# Recognition of an archaeal CRM domain by a nanobody

A tryptophan, set in a loop among lysine-rich helix and strand surfaces, is the most distinctive residue of the site studied here. The target is a CRM domain-containing protein from Archaea, and the binder is a 126-residue nanobody. All structures and binding effects described here come from computation, and none has been measured in a laboratory.

Target sequence: MVEHSLHIQLGKNGVTDNFIETLKLHFKNHGVVRISVLKSATRDKTELKKWCERILSGLGKNYTIKTIGYTVIVKKWRKDVRK

Starting nanobody: QVQLVESGGGLVQAGGSLRLSCAASGRTFNIRIMGWYRQAPGKQRELVAAINSDGSTKYGDFVKGRFTISRGNAKNTVYLQMNSLSVEDTAVYYCAASLISDDDGINPDADDYFYWGQGTQVTVSS

Co-folded model of the target and the binder:
Amino acid sequence: MVEHSLHIQLGKNGVTDNFIETLKLHFKNHGVVRISVLKSATRDKTELKKWCERILSGLGKNYTIKTIGYTVIVKKWRKDVRK
Amino acid sequence: QVQLVESGGGLVQAGGSLRLSCAASGRTFNIRIMGWYRQAPGKQRELVAAINSDGSTKYGDFVKGRFTISRGNAKNTVYLQMNSLSVEDTAVYYCAASLISDDDGINPDADDYFYWGQGTQVTVSS
């Protein structure tokens, strides 16, 4: 099965419990989710990183996050990831 | 949840060397950047050195090639080799970690780091 990334947006409501639950559902069928952070949400890099921390806390230890500008890339790994 | 523990600080004569170590525990797979900051009395915390998960590094301008950051094999330990120390290097040295990588390079701003050790004192005598 070829995994395809999903592109979603993060708006002014920020990283809510509902946003995290939506991410969990997306990761049932996707290995990577790309989140475009809208200008209306934030352009403060420190706030962006705090939101990324909240996402990681909600998803779990087998996920990683990187940022490219104001795009947040969340990747799901197998449980035996050792990097 | 990441815990950071520094070691290796102490008293050293000018011109000498020290090697600082920082061991991370907890969600260590998620750590993307580890680094060292220092703070002398009355001064703001400043970047000494940081290393990204891709191996790229950044040093504070005052380092001038004297210090080297490196990572242990398990990637949850970082080292700071400090050579040619001078009195101006006297400070508390803090280990810091970020779970978020950034393709814009390593940001020197300490506010981007949410996990910190307790600090280790380095004192350089003349």

Numbering runs sequentially along each chain, without an antibody scheme. Each candidate makes replacements in the parent sequence, the best nanobody so far, within its binding loops CDR1, CDR2 and CDR3.

## Candidate 1

Arg32Gln/Asp102Ile/Phe114His removes a positive charge from CDR1 and a negative charge from CDR3, and gives CDR3 a polar ring. The old contacts are unknown, because the starting nanobody cannot be placed reliably on the target.

Predicted affinity increases greatly, and this becomes the parent sequence. Ile102 rests against target Lys49. His114 hydrogen-bonds to target Glu53, packs against Leu56 and makes a backbone hydrogen bond with Lys61, while Gln32 grazes the target strand at Thr64 to Lys66. Isoleucine plausibly suits the lysine's hydrocarbon stem, and histidine offers a hydrogen bond that phenylalanine cannot, but their contributions are not separated.

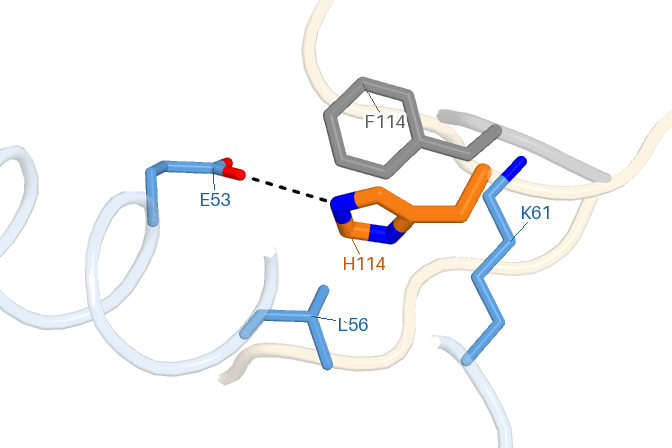
Phe114His, with the old binder laid onto the new pose, shows the old side chain in gray, the new in orange, and target Glu53, Leu56 and Lys61 in blue. Here and below, any dashes link polar atoms that lie close in one sampled model; the description keeps to bonds found in a majority of the models.

## Candidate 2

Asn30Tyr/Asp112Leu/His114Asp alters the new histidine, a light contact between Asn30 and target Thr64, and Asp112, which forms a salt bridge with target Lys49 close to Glu53.

The calculation strongly disfavors the candidate and finds no dependable binding geometry. Leucine cannot keep the salt bridge, and Asp114 would probably repel target Glu53.

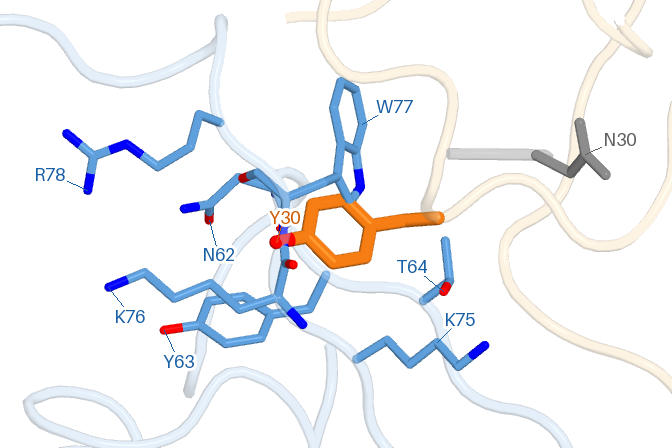
Asn30Tyr is laid onto the parent's pose near target Thr64 and Trp77.

## Candidate 3

Phe29Tyr/Ile102Asp/His114Phe adds a hydroxyl to the CDR1 ring lying against target Thr64 and Trp77, and restores the starting residues opposite target Lys49 and Glu53.

By the model, this nanobody is far less likely to bind, and its placement is uncertain. The reversions probably undo the earlier gain; retaining Gln32 is not enough in this setting.

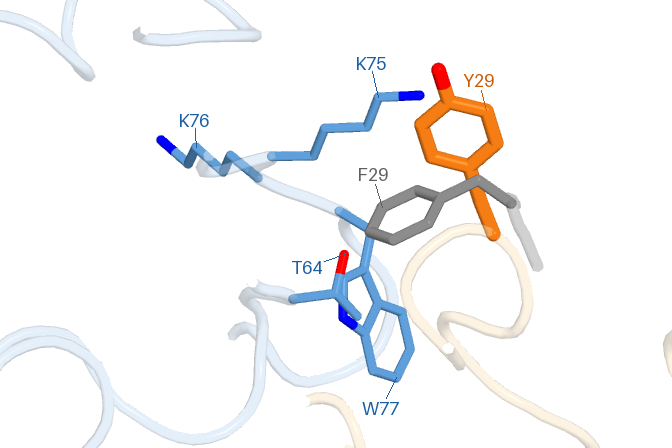
Phe29Tyr is overlaid on the parent's pose beside target Thr64 and Trp77.

## Candidate 4

Arg27Trp/Phe29Leu/Asp103Tyr replaces Arg27, which brushes target Trp77 and Lys79, along with the Phe29 ring and Asp103 of CDR3. That aspartate forms a salt bridge with target Lys45 and hydrogen-bonds to Thr67 and the backbone of Gly69.

Predicted affinity decreases sharply, leaving no credible complex. Loss of the aspartate's polar network is a likely cause, though the CDR1 replacements may contribute.

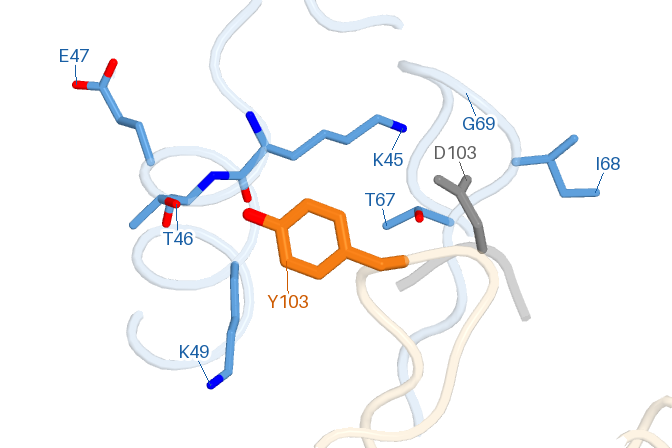
Asp103Tyr is laid onto the parent's pose among target Lys45, Thr67 and Gly69.

## Candidate 5

In Ser101Ala/Ile102Asp/Asn107Gly, the outgoing serine pairs its backbone with target Ile65 and Thr67. Ile102 leans on target Lys49, which Asn107 only skims.

The candidate is heavily disfavored by the calculation, and its contacts cannot be assigned. Alanine could keep the backbone pairing, so suspicion falls more on lost packing at 102 or a loop loosened by glycine.

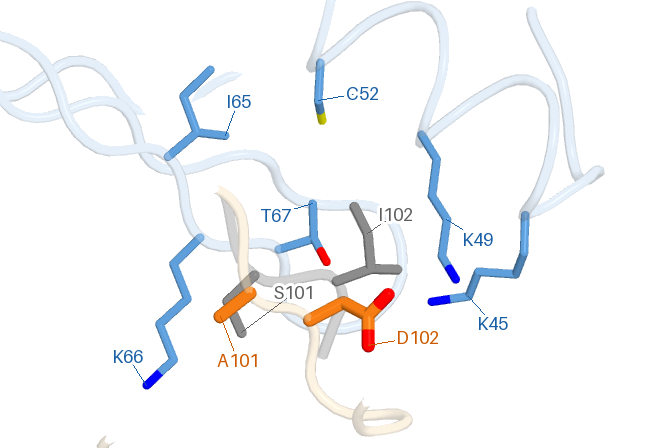
Ser101Ala/Ile102Asp appears with target Lys49, Ile65 and Thr67.

## Candidate 6

Asn107Gln/Ala110Asp lengthens the CDR3 amide that skims target Lys49 and puts a charge where alanine has no lasting contact.

Predicted affinity decreases. Gln107 still only grazes the lysine, and Asp110 finds no steady partner. Asp103 loses its backbone pairing with target Thr67 while gaining packing there and at Ile68. Asn30 settles against target Thr64, and Tyr115 loses its packing against target Lys61. The cost may therefore be indirect, through rearrangement of CDR3.

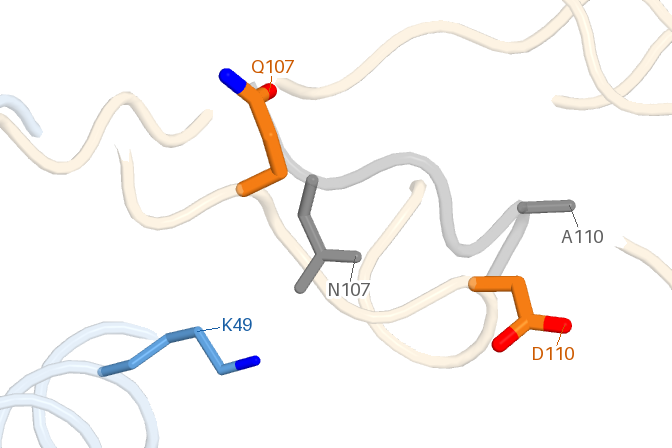
Asn107Gln/Ala110Asp is shown with target Lys49.

## Candidate 7

Ser101Tyr/Asn107Gln places a large ring on the residue paired with target Ile65 and Thr67, and again extends the amide near target Lys49.

Binding becomes much less likely by the model, which settles on no clear arrangement. Tyrosine may be awkward beside the paired strand, but there are no contacts to confirm this.

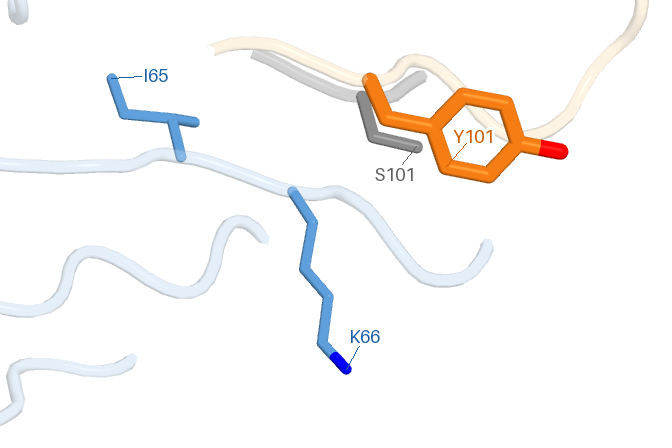
Ser101Tyr is drawn beside target Ile65 and Lys66.

## Candidate 8

Ser53Met/Ile100Asp/Ser101Asp changes a CDR2 serine at the fringe of target Lys66, the strand-pairing Ser101, and Ile100, which nestles against Cys52, Glu53 and Leu56 of the target helix.

A large decrease in predicted affinity follows, with no trustworthy pose. Asp100 would bring a charge onto a largely nonpolar patch beside a glutamate, probably sacrificing packing and adding repulsion.

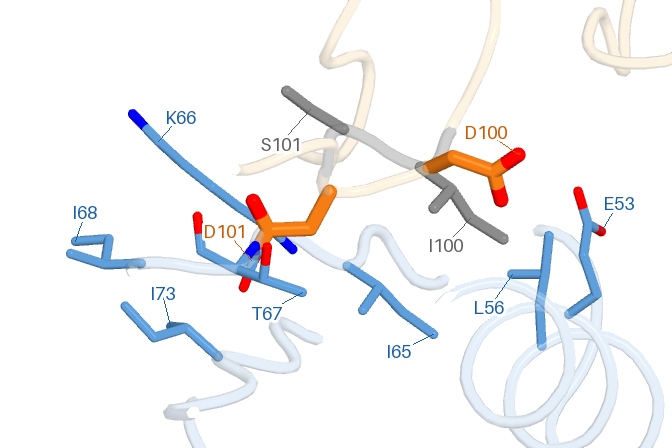
Ile100Asp/Ser101Asp is overlaid on the parent's pose near target Glu53, Leu56 and Ile65.

## Candidate 9

Gln32His/Leu99His/Asp112Trp involves Leu99, which lies against target Leu56 and Lys61 and pairs its backbone with Ile65. Gln32 lightly touches the same strand, and Asp112 bridges to target Lys49.

The calculation disfavors this combination by a wide margin and yields no reliable interface. A polar ring may substitute poorly for leucine, and tryptophan cannot supply the lost charge.

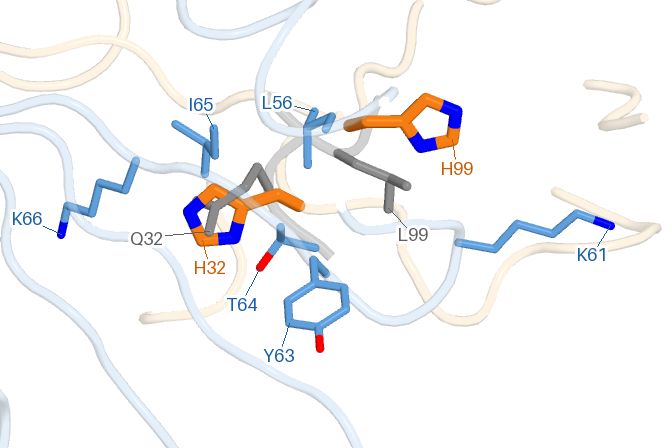
Gln32His/Leu99His is shown with target Leu56, Lys61 and Ile65.

## Candidate 10

Ser101Tyr/Pro108Asp combines tyrosine at the strand-pairing position with replacement of a CDR3 proline that has no persistent target contact.

This candidate is less likely to bind, by the model. Tyr101 keeps the backbone bonds and packs against target Lys66, while Asp108 has no steady partner. As in candidate 6, Asn30 and Asp103 gain packing, but Asp103 loses its backbone pairing with target Thr67. Extra packing seems not to repay that loss.

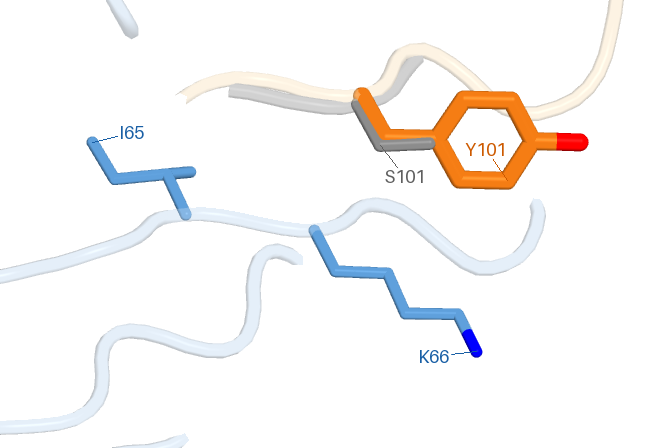
Ser101Tyr appears next to target Ile65 and Lys66.

## Candidate 11

Gly26Ala/Asn107Gln/Pro108Asp works at the margins: Gly26 of CDR1 just reaches target Lys79, Asn107 skims target Lys49, and Pro108 has no regular partner.

Predicted affinity increases, and the candidate becomes the parent sequence. Ala26 and Asp108 make no steady contact and Gln107 remains marginal, but Phe29 gains packing against target Asn62. These contacts explain little. Since Gln107 and Asp108 each also occur in disfavored candidates, neither is demonstrably helpful alone.

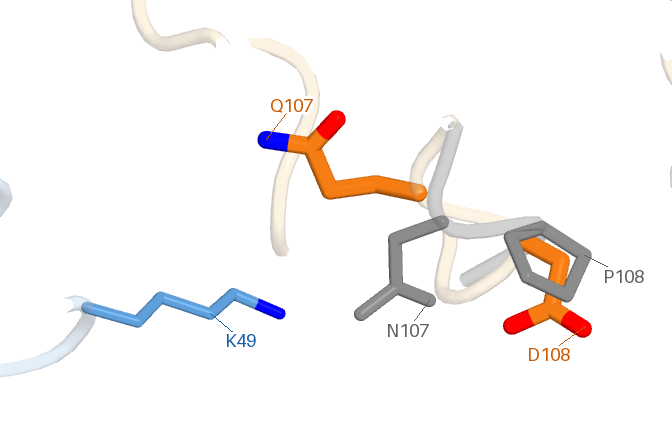
Asn107Gln/Pro108Asp is drawn with target Lys49.

## Candidate 12

Ile100Leu/Ile102Asp/Asp112Thr changes side chains facing the target helix. Ile100 covers target Cys52, Glu53 and Leu56, while Ile102 and Asp112 both press on target Lys49, the latter with a salt bridge.

Predicted affinity falls steeply, and no convincing pose remains. The lysine loses both existing partners, and an acid at 102 apparently cannot stand in for them.

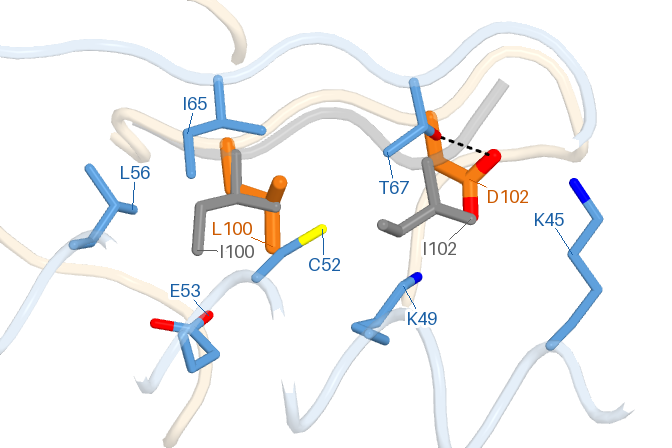
Ile100Leu/Ile102Asp is shown against target Lys49, Cys52, Glu53 and Leu56.

## Candidate 13

Ser101Ile/Tyr115Leu puts a branched hydrocarbon at the strand-pairing position and removes a CDR3 tyrosine that rests on target Lys61 and hydrogen-bonds to its backbone.

The calculation favors this candidate, which is carried forward as the parent sequence. Ile101 keeps the backbone pairing and packs against target Lys66, whereas Leu115 hardly reaches target Lys61. Ile100 gains contact with target Ile65, and Asp104 forms a salt bridge with target Lys66. Isoleucine's preference for extended backbones may steady the pairing, although neither replacement is tested alone.

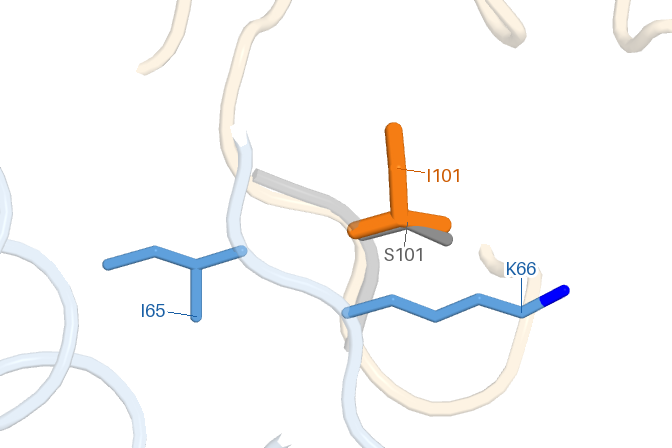
Ser101Ile appears alongside target Ile65 and Lys66.

## Candidate 14

Ile100Leu/Ile102Asp/Leu115Tyr replaces the isoleucines lying on the target helix and restores tyrosine where leucine grazes target Lys61.

The model rates binding far less likely and cannot position the nanobody with confidence. Asp112 is retained here, unlike in candidate 12, which suggests that its charge cannot compensate for changing the isoleucines.

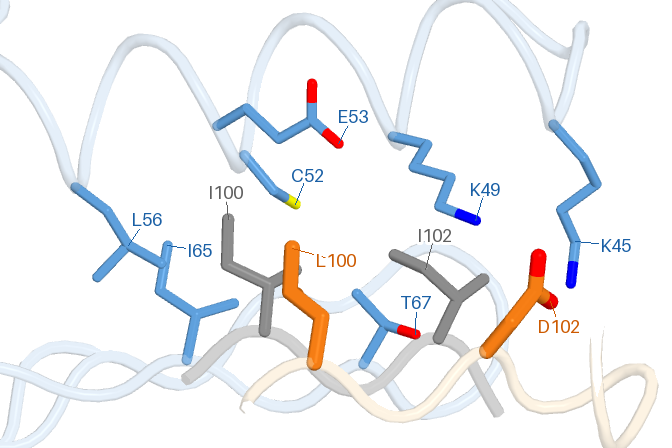
Ile100Leu/Ile102Asp is drawn with target Lys49, Leu56 and Ile65.

## Candidate 15

Phe29Ser/Ile102Asp substitutes small polar groups for the ring touching target Asn62, Thr64 and Trp77 and for the isoleucine on target Lys49.

The pair is strongly disfavored by the calculation, with no well-defined complex. Lost nonpolar contact in both loops is the likely reason. Every design with Asp102 lacks a reliable pose, though that replacement never comes alone.

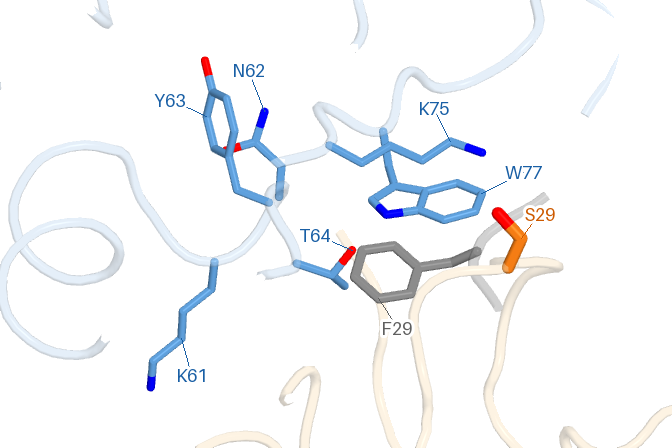
Phe29Ser is laid onto the parent's pose near target Asn62, Thor64 and Trp77.

## Candidate 16

Ile101Leu/Ile102Ser moves the branch point of the side chain against target Lys66 and shortens the one against target Lys49.

Predicted affinity decreases greatly, and the interface is unresolved. Serine is neutral, so the trouble at 102 may extend beyond charge to missing hydrocarbon bulk. Leucine may also support the strand less well.

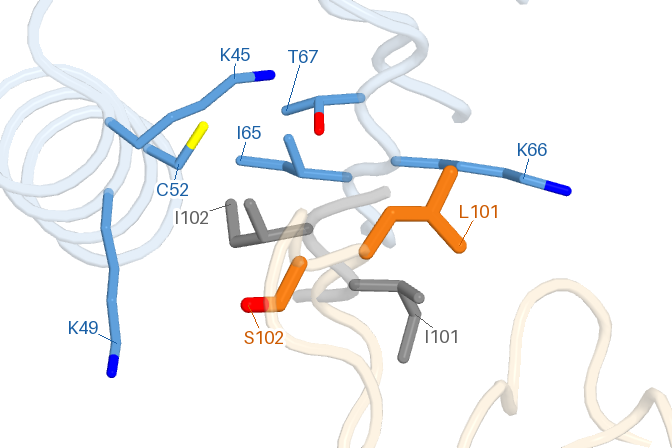
Ile101Leu/Ile102Ser is overlaid on the parent's pose beside target Lys49 and Lys66.

## Candidate 17

Ile102Arg/Asp103Arg/Asp112Leu removes the isoleucine on target Lys49 and the aspartates paired with target Lys45 and Lys49.

By the model, the candidate is much less likely to bind, and no secure placement emerges. Salt bridges give way to positive charges facing lysines, making repulsion a reasonable explanation.

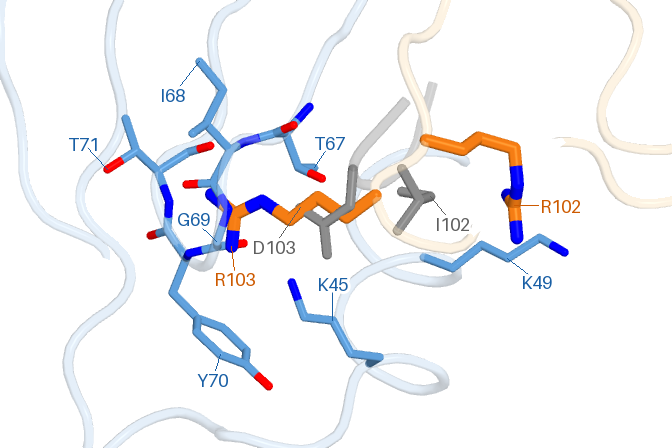
Ile102Arg/Asp103Arg is laid onto the parent's pose near target Lys45, Lys49 and Thr67.

## Candidate 18

Leu99Phe/Asp104Val/Asp112Phe enlarges the residue against target Leu56 and Lys61 and replaces the acids bridging to target Lys66 and Lys49.

The calculation heavily disfavors the result and gives no dependable contacts. Nonpolar groups probably cannot make up for the salt bridges, and Phe99 may crowd its neighbors.

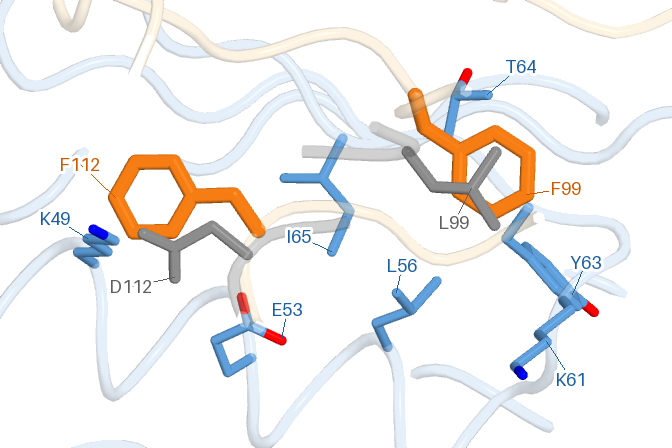
Leu99Phe/Asp112Phe is overlaid on the parent's pose with target Lys49, Leu56 and Lys61.

## Candidate 19

Phe29Trp/Asp104Tyr enlarges the ring against target Asn62, Thr64 and Trp77 and removes the acid paired with target Lys66.

Predicted affinity drops sharply, and the nanobody shifts on the target. Trp29 keeps packing only against target Trp77, while Tyr104 merely brushes target Ile68. Both a poorer ring fit and the lost salt bridge could be responsible.

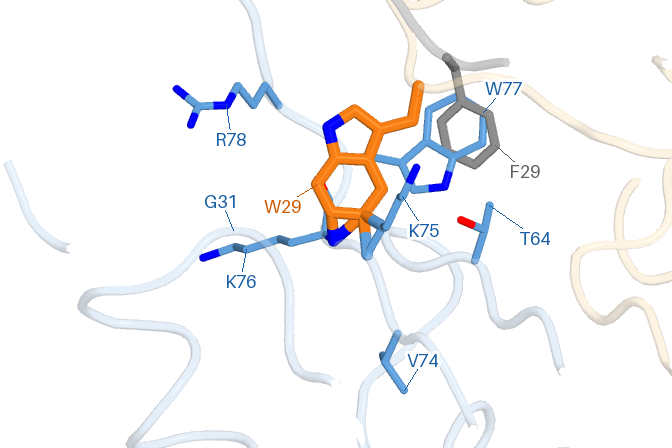
Phe29Trp is shown with target Thr64 and Trp77.

## What the target asks of a binder

Candidate 13 is the best design overall, with predicted affinity far above the start and a confidently modelled interface. It carries Gly26Ala/Arg32Gln/Ser101Ile/Asp102Ile/Asn107Gln/Pro108Asp/Phe114His/Tyr115Leu.

Final nanobody: QVQLVESGGGLVQAGGSLRLSCAASARTFNIQIMGWYRQAPGKQRELVAAINSDGSTKYGDFVKGRFTISRGNAKNTVYLQMNSLSVEDTAVYYCAASLIIIDDGIQDDADDYHLWGQGTQVTVSS

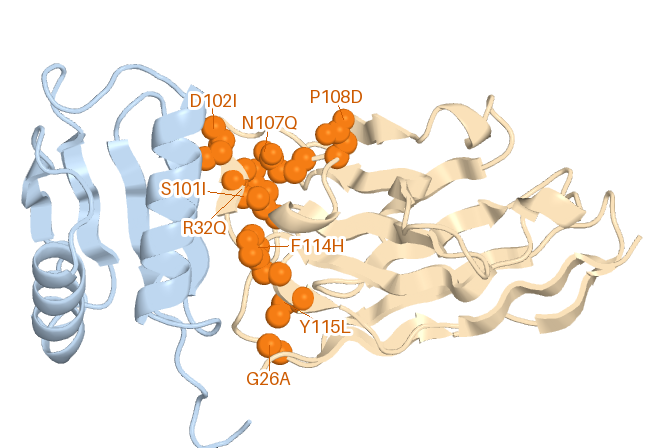
The whole final complex shows the target in pale blue and the binder in pale orange, with side chains that differ from the start as orange spheres.

The predictions favor a CDR3 that pairs its backbone with the target strand at Ile65 and Thr67 and presents branched aliphatic side chains along the way. Leu99 and Ile100 cover the patch around target Leu56, while Ile101 and Ile102 lie against target Lys66 and Lys49.

They also favor acids placed to meet the lysine charges: Asp103 for target Lys45, Asp104 for target Lys66 and Asp112 for target Lys49, which also hydrogen-bonds to Gln107 in the final model. His114 supplies a hydrogen-bonding ring beside target Glu53. In CDR1, Phe29 and Asn30 rest against target Trp77, and no candidate replacing that phenylalanine is favored.

Because replacements always come in groups, these preferences remain inferences. The predictions argue against small polar residues at 102, acids at 100 or 114 facing target Glu53, tyrosine at 101, arginines facing the lysines, and removal of the bridging aspartates. On this lysine-rich surface, they favor hydrocarbon along the lysine stems and negative charge at their tips.